# Nanobody variants against succinate dehydrogenase assembly factor 2

The target is succinate dehydrogenase assembly factor 2 from an uncultured Litoreibacter species.

Target sequence: MREEPRHDEPRETRVRRLKLRSMRRGIKEMDLILGGFAAAGLDGLSDADLALYDEMLSENDHDMYAWASGQAAAPDRFAALMAHVVATGGALKR

Starting nanobody, numbered sequentially along the chain: EVQLVESGGGVVQPGGSLRLSCVASRISISDYLMAWYRQTPGNQRDWLATISSNGTPAYADSVKGRFTVSRDNAKNTVYLQMNSLRPEDTALYYCRDAIGDYWGQGTLVTVSS

Predicted starting complex, target first:
Amino acid sequence: MREEPRHDEPRETRVRRLKLRSMRRGIKEMDLILGGFAAAGLDGLSDADLALYDEMLSENDHDMYAWASGQAAAPDRFAALMAHVVATGGALKR
Amino acid sequence: EVQLVESGGGVVQPGGSLRLSCVASRISISDYLMAWYRQTPGNQRDWLATISSNGTPAYADSVKGRFTVSRDNAKNTVYLQMNSLRPEDTALYYCRDAIGDYWGQGTLVTVSS
Repeated sequence: MREEPRHDEPRETRVRRLKLRSMRRGIKEMDLILGGFAAAGLDGLSDADLALYDEMLSENDHDMYAWASGQAAAPDRFAALMAHVVATGGALKR
Repeated sequence: EVQLVESGGGVVQPGGSLRLSCVASRISISDYLMAWYRQTPGNQRDWLATISSNGTPAYADSVKGRFTVSRDNAKNTVYLQMNSLRPEDTALYYCRDAIGDYWGQGTLVTVSS
């Protein structure tokens, strides 16, 4: 299910919504990577980077997994954010 | 027009250190996650480090423990402190904001004895 970014959404509401979306992916590894990042990392993003994260989560889960695992290059606009998310998400330590 | 200008590159011996700077104009870096990349001829740009708007860094495994990214929002500048440099670190180094339509010309780092 894809969700359009909401204009005028308060930051607090956006962060809460993105935390939930990050933990509910169609691929278990993406649950771990995105959920791990979202628990502490979303509060550290600016409003502009949160909007970018929101846009990235609307992408196909298999595509995002390919980007996160290095099987394919992420689109340029998501590349730095995905790298940050993977590196800080605590992937695979559980 | 937005510009990102990298500087601080040069020639150093293995084991040496360099500090790269990335000065932004016409965009405030305080709003963005910032990133460092490097590129050798014939290859894609490799991600090295990011630093979030609140200062949280992340690093590629190849540079973790040797490189430190930092930001000075008042000077609209991002830094990359590179220690324990190796010949394989020889590359053209670029900075970028996360939203990312802007690449500079880069700054060349050569590590050679």

All structures and binding effects described here are computed predictions, not experimental findings.

## CDR1 and CDR2 near the target's His84

The first variant carries p.Leu33Ile in CDR1. The binder's Leu33 rests against the target's Ala80 and His84 and makes a backbone hydrogen bond with Asp49. Relative to the starting design, the mutation is predicted to weaken the interaction. Isoleucine keeps the bond and the His84 contact and adds packing with Leu45, Asp49 and Leu81, but it leaves Ala80, while the binder's Ala58 slips off His84. Branching closer to the backbone may suit this site poorly, despite the added contacts.

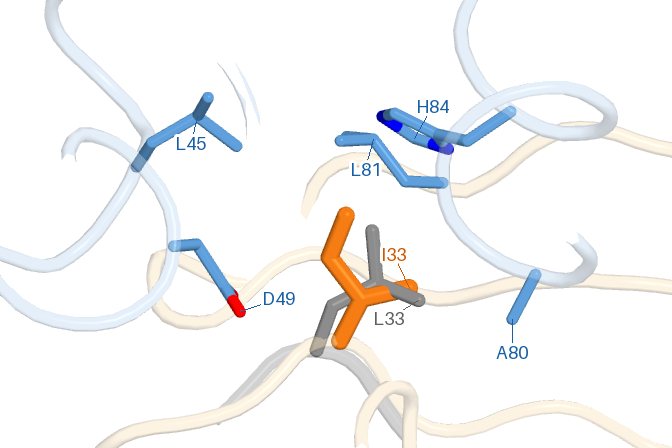
The p.Leu33Ile site with target residues Leu45, Asp49, Ala80, Leu81 and His84, showing the old side chain in gray, the new one in orange and the target's residues in blue. In every panel, a dashed line is a polar contact in that particular model; the text follows the consensus of the predictions, so the two can differ.

In CDR2, p.Ser52Pro replaces a serine that only grazes the target's Gly44 and His84. With proline introduced, predicted affinity rises, and this variant becomes the current lead. The ring lies against His84, and the binder's Ser53 and Asn54 form backbone-to-backbone hydrogen bonds with Gly44. Ser53 trades its bond to the target's Ser46 for packing, while the binder's Tyr32 and Thr50 lose contact with Ala48 and Ala80, respectively. Proline restricts backbone motion and probably holds the loop in a shape that complements the target.

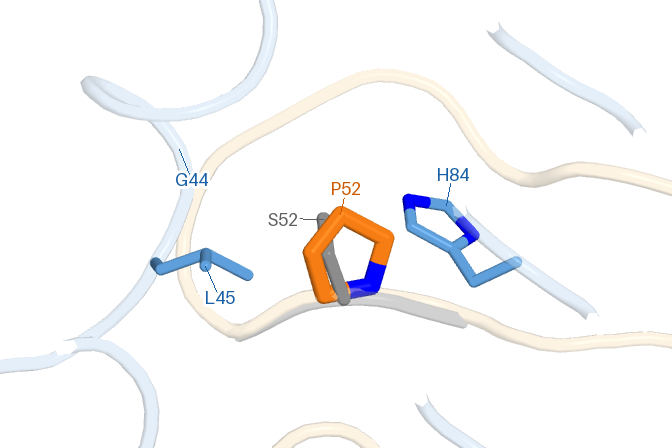
The p.Ser52Pro site with the target's Gly44, Leu45 and His84.

The mutation p.Leu33Ile now appears alongside Pro52, where leucine still contacts the target's Asp49, Ala80 and His84. Under this change, modelled binding is far worse. Isoleucine sits against Asp49 and His84 but again loses Ala80, and the binder's Ser53 gives up its backbone pairing with Gly44 for other hydrogen bonds. The result in both backgrounds suggests that leucine's shape matters as well as its hydrophobicity.

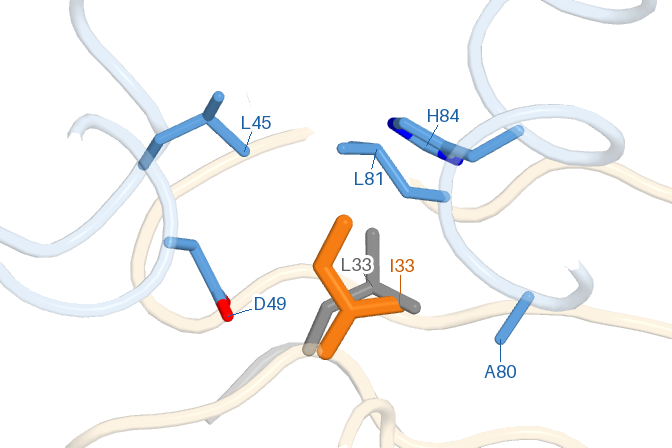
The p.Leu33Ile site in the Pro52 background, with the target's Leu45, Asp49, Ala80, Leu81 and His84.

## CDR3 near the target's Asp76

The p.Arg96Tyr variant alters an arginine in light contact with the target's Asp76. Its predicted binding is weaker than that of the current lead. Tyrosine hydrogen-bonds to the backbone of Asp76 and Arg77 and leans on Asp76 and Ala80, but the binder's Ser53 loses its backbone bond with Gly44 and its packing with Ser46. Removing a positive charge beside an aspartate, together with the shift in CDR2, may outweigh the gains.

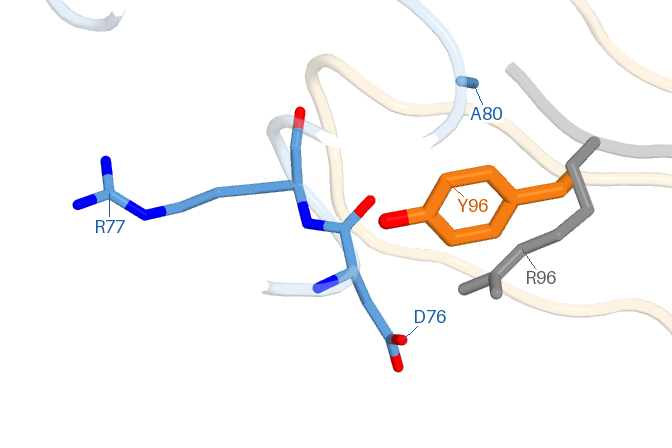
The p.Arg96Tyr site with the target's Asp76, Arg77 and Ala80.

Nearby, p.Ala98Tyr enlarges a residue that brushes the target's Asp49, Leu52, Asp76, Arg77 and Ala80. Relative to the current lead, it makes the computed interaction far weaker. The ring finds no firm contact, and the binder's Asp101 ends up near the like-charged Asp76. A position surrounded by so many target residues probably lacks room for tyrosine.

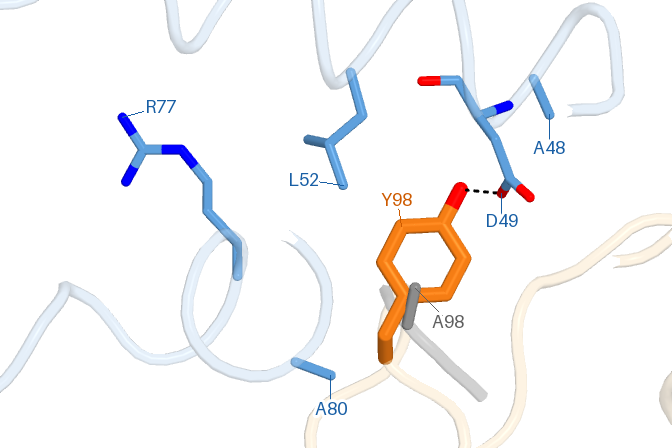
The p.Ala98Tyr site with the target's Ala48, Asp49, Leu52, Arg77 and Ala80.

## CDR1 and CDR2 around the target's Ser46 and Ala87

The mutation p.Ser53Thr adds a methyl group to a CDR2 residue that pairs with the backbone of the target's Gly44 and rests on Ser46. With threonine introduced, predicted affinity holds about steady, so the lead keeps serine. The Ser46 contact disappears but the backbone bond survives, suggesting that the main chain does the important work here.

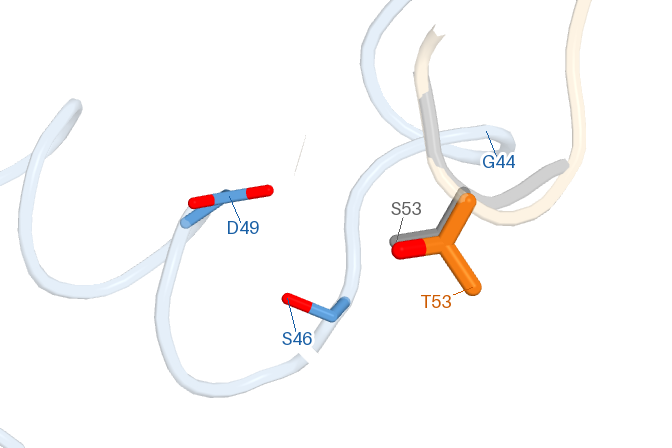
The p.Ser53Thr site with the target's Gly44, Ser46 and Asp49.

In CDR1, p.Ser30Gly removes a side chain that just reaches the target's Ser46. Under this mutation, modelled binding is essentially unaffected, and the lead stands. Glycine makes no lasting contact, and the serine apparently had little to contribute.

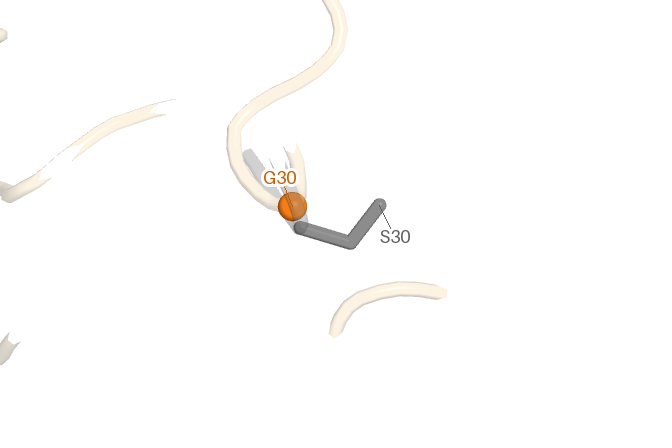
The p.Ser30Gly site, with no target residue close enough to be drawn.

The p.Ala58Ser variant adds a hydroxyl to a CDR2 alanine lying loosely against the target's His84, Ala87 and Thr88. Its binding is predicted to be weaker than the current lead's. Serine touches His84 and hydrogen-bonds to it, but the binder's Thr50 loses its own bond to that histidine, and Ser53 loses its backbone pairing with Gly44. The new hydrogen bond seems to displace existing ones, as can happen when an extra atom enters a close fit.

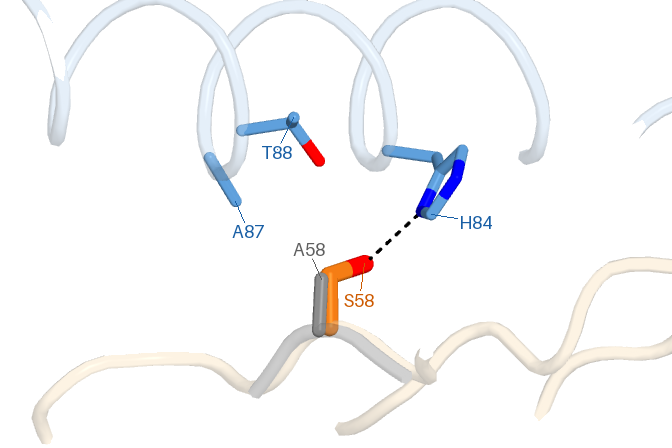
The p.Ala58Ser site with the target's His84, Ala87 and Thr88.

At the same position, p.Ala58Tyr puts an aromatic ring where alanine skims the target's His84, Ala87 and Thr88. Relative to the current lead, the predicted interaction is far weaker. No reliable arrangement of the complex emerges, so the ring's contacts cannot be described. Taken with the serine variant, this suggests little space beyond a methyl group.

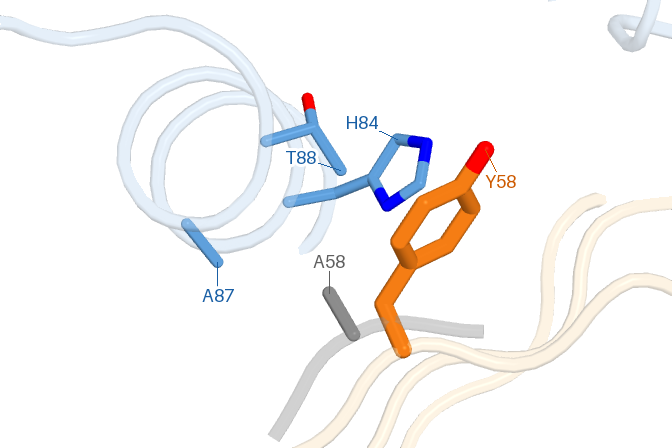
The p.Ala58Tyr site with the target's His84, Ala87 and Thr88.

The mutation p.Asp31Lys reverses the charge of a CDR1 residue that makes a backbone hydrogen bond with the target's Ser46. With lysine introduced, computed affinity stays about level, and the lead retains aspartate. The same bond forms, which probably explains why the side chain's charge matters so little.

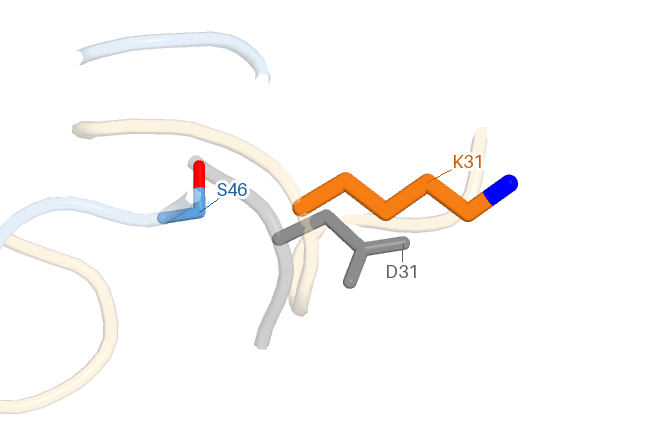
The p.Asp31Lys site with the target's Ser46.

## CDR3 between the target's Asp76 and Asp49

The mutation p.Asp101Asn neutralizes a binder residue at the fringe of the target's Asp76. Under this change, predicted binding is much the same, and the lead is unaltered. Asparagine has no persistent contact. The binder's Arg96 gains a hydrogen bond to the Asp76 backbone, while Ser53 loses its backbone bond with Gly44. Any relief of charge repulsion appears to be small or offset.

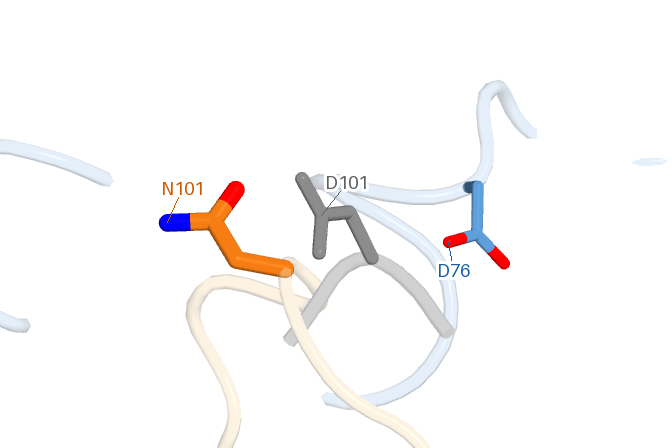
The p.Asp101Asn site with the target's Asp76.

The p.Ala98Ser variant returns to the alanine loosely ringed by the target's Asp49, Leu52, Asp76, Arg77 and Ala80. Its modelled binding is stronger than that of the current lead, which it replaces. Serine hydrogen-bonds to Asp49, and a hydroxyl is a good partner for a carboxylate. It is also likely small enough to fit where tyrosine does not. The binder's Tyr32 regains contact with the target's Ala48, but that also happens in several variants with no predicted benefit.

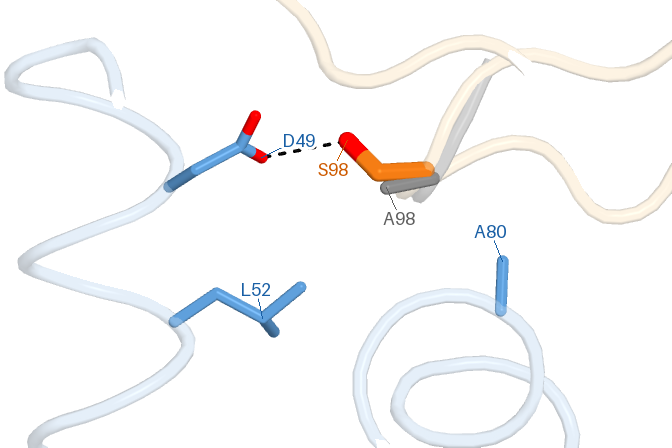
The p.Ala98Ser site with the target's Asp49, Leu52 and Ala80.

## The loops facing the target's Gly44 to Leu52

On the lead carrying p.Ser52Pro/p.Ala98Ser, p.Asn54Gly trims a CDR2 residue that lies against the target's Gly44 and pairs with its backbone. The mutation makes the predicted interaction neither appreciably stronger nor weaker, and it is not carried forward. The packing with Gly44 goes, as does that of the binder's Ser53 with Ser46, but the backbone bond remains. The asparagine side chain therefore looks dispensable.

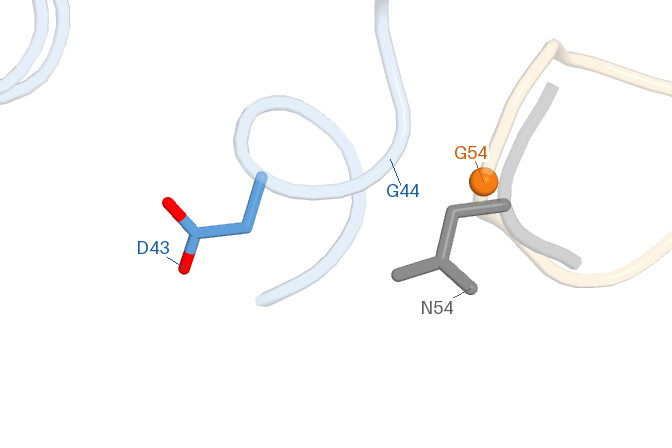
The p.Asn54Gly site with the target's Asp43 and Gly44.

The mutation p.Leu33Tyr replaces the leucine that contacts the target's Ala80 and His84 and makes a backbone bond with Asp49. With tyrosine introduced, predicted affinity falls sharply. The binder cannot be placed on the target with any certainty. As with isoleucine, the likely problem is shape, here a long, rigid ring in a space that suits leucine.

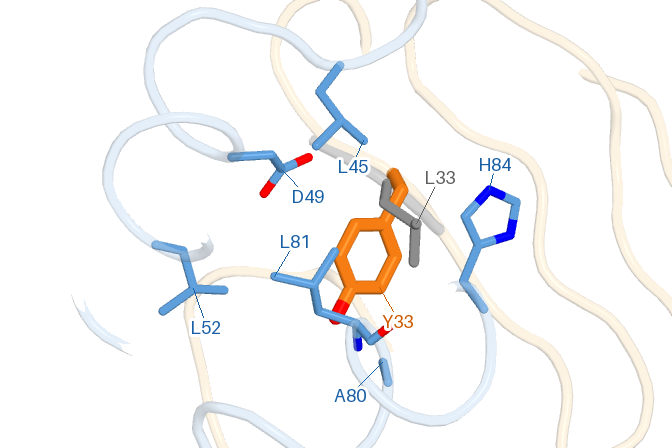
The p.Leu33Tyr variant laid onto the earlier design's pose, with the target's Leu45, Asp49, Leu52, Ala80, Leu81 and His84.

With p.Ser30Thr, the serine at the edge of the target's Ser46 gains a methyl group. Computed binding is about the same, so serine stays. Like glycine, threonine forms no stable contact, consistent with a position outside the working interface.

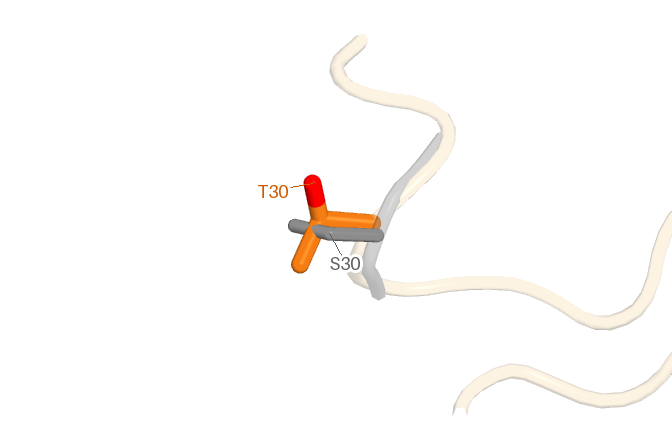
The p.Ser30Thr site, with no target residue near enough to be shown.

The p.Tyr32Phe variant removes the hydroxyl from a CDR1 ring resting on the target's Ala48. Its predicted binding is on par with that of the current lead, which is retained. Phenylalanine makes the same contact, so the hydroxyl seems to add little.

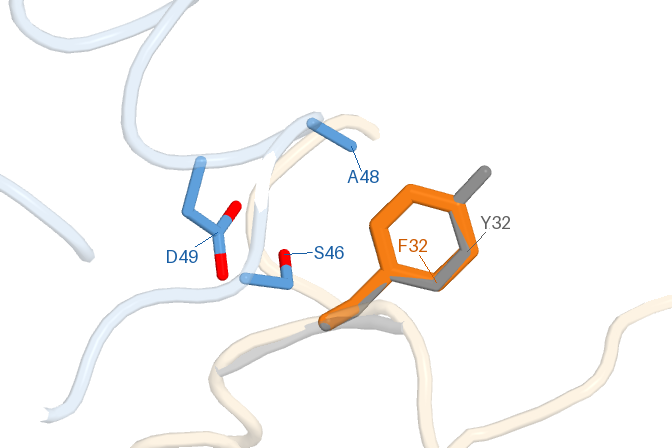
The p.Tyr32Phe site with the target's Ser46, Ala48 and Asp49.

In CDR2, p.Asn54His substitutes for the asparagine that touches the target's Gly44 and bonds to its backbone. Relative to the current lead, the modelled interaction hardly changes, and asparagine is kept. Histidine preserves both contacts. Since glycine performs similarly, the backbone bond is probably what counts.

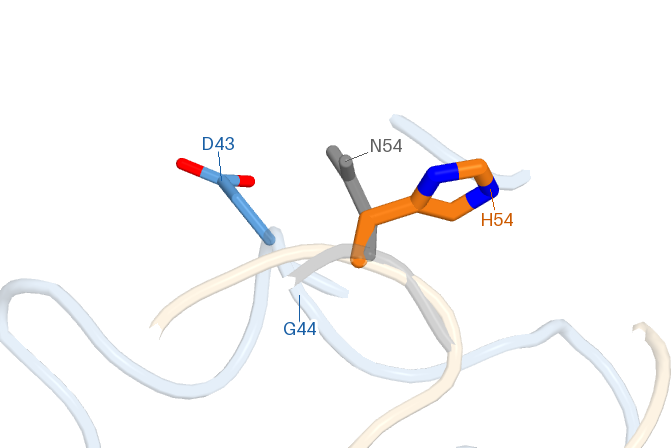
The p.Asn54His site with the target's Asp43 and Gly44.

In CDR3, p.Ile99Trp enlarges a residue that has only slight contact with the target's Leu52. With tryptophan introduced, predicted affinity rises, and the variant becomes the lead. The new residue nestles against the target's Arg2, Pro5, Ala48 and Leu52, and hydrogen-bonds to Asp49 and the backbone of Ala48. Its broad ring probably covers surface that isoleucine cannot reach, bridging a helix and the target's N-terminal segment.

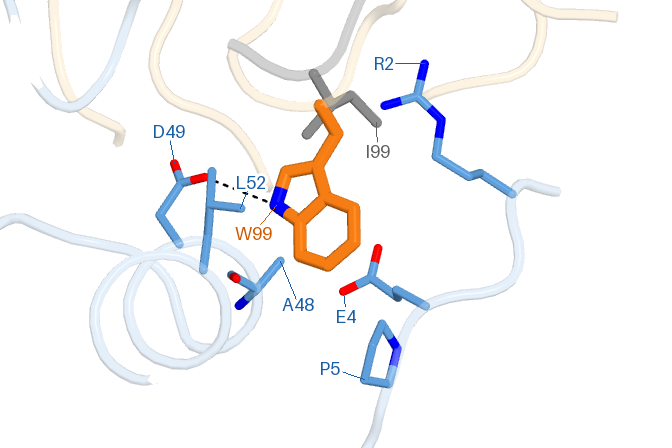
The p.Ile99Trp site with the target's Arg2, Glu4, Pro5, Ala48, Asp49 and Leu52.

## The complete interface

The best design overall carries p.Ser52Pro/p.Ala98Ser/p.Ile99Trp. It is predicted to bind far better than the starting nanobody, and its interface is modelled with confidence.

Final sequence: EVQLVESGGGVVQPGGSLRLSCVASRISISDYLMAWYRQTPGNQRDWLATIPSNGTPAYADSVKGRFTVSRDNAKNTVYLQMNSLRPEDTALYYCRDSWGDYWGQGTLVTVSS

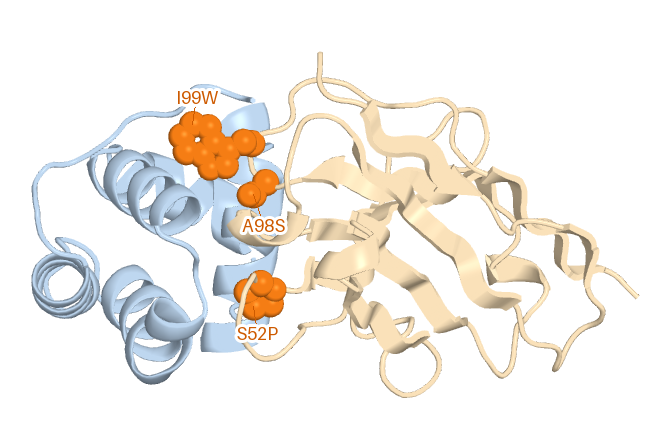
The whole final complex, with the target in pale blue, the binder in pale orange and the side chains that differ from the start as orange spheres.

## What the target wants from a binder

Along the target's helical surface from Ala80 to Ala87, the predictions favor a close, largely nonpolar fit. The binder uses leucine at 33, proline at 52 and alanine at 58, with Thr50 hydrogen-bonding to His84 and framework Trp47 covering Ala83 and Ala87. Near the target's Gly44 and Ser46, backbone bonds seem to matter most, and binder positions 31, 53 and 54 tolerate the replacements tried, as do 30, 32 and 101.

In CDR3, the predictions favor a small hydrogen-bond donor at 98 for the target's Asp49, a large tryptophan at 99 over Ala48 and Leu52, and retention of arginine at 96. In the final model, Arg96 forms a salt bridge with the target's Asp76, while the binder's Asp97 forms one with Arg2 and Ile27 rests against that same arginine. The contributions of Ile27, Trp47, Thr50 and Asp97 are not tested by mutation.

The predictions disfavor tyrosine at binder positions 33, 58, 96 and 98, isoleucine at 33 and even serine at 58. Bulk is favored only where there appears to be room for it, and a new contact is of little use if it disturbs those already in place.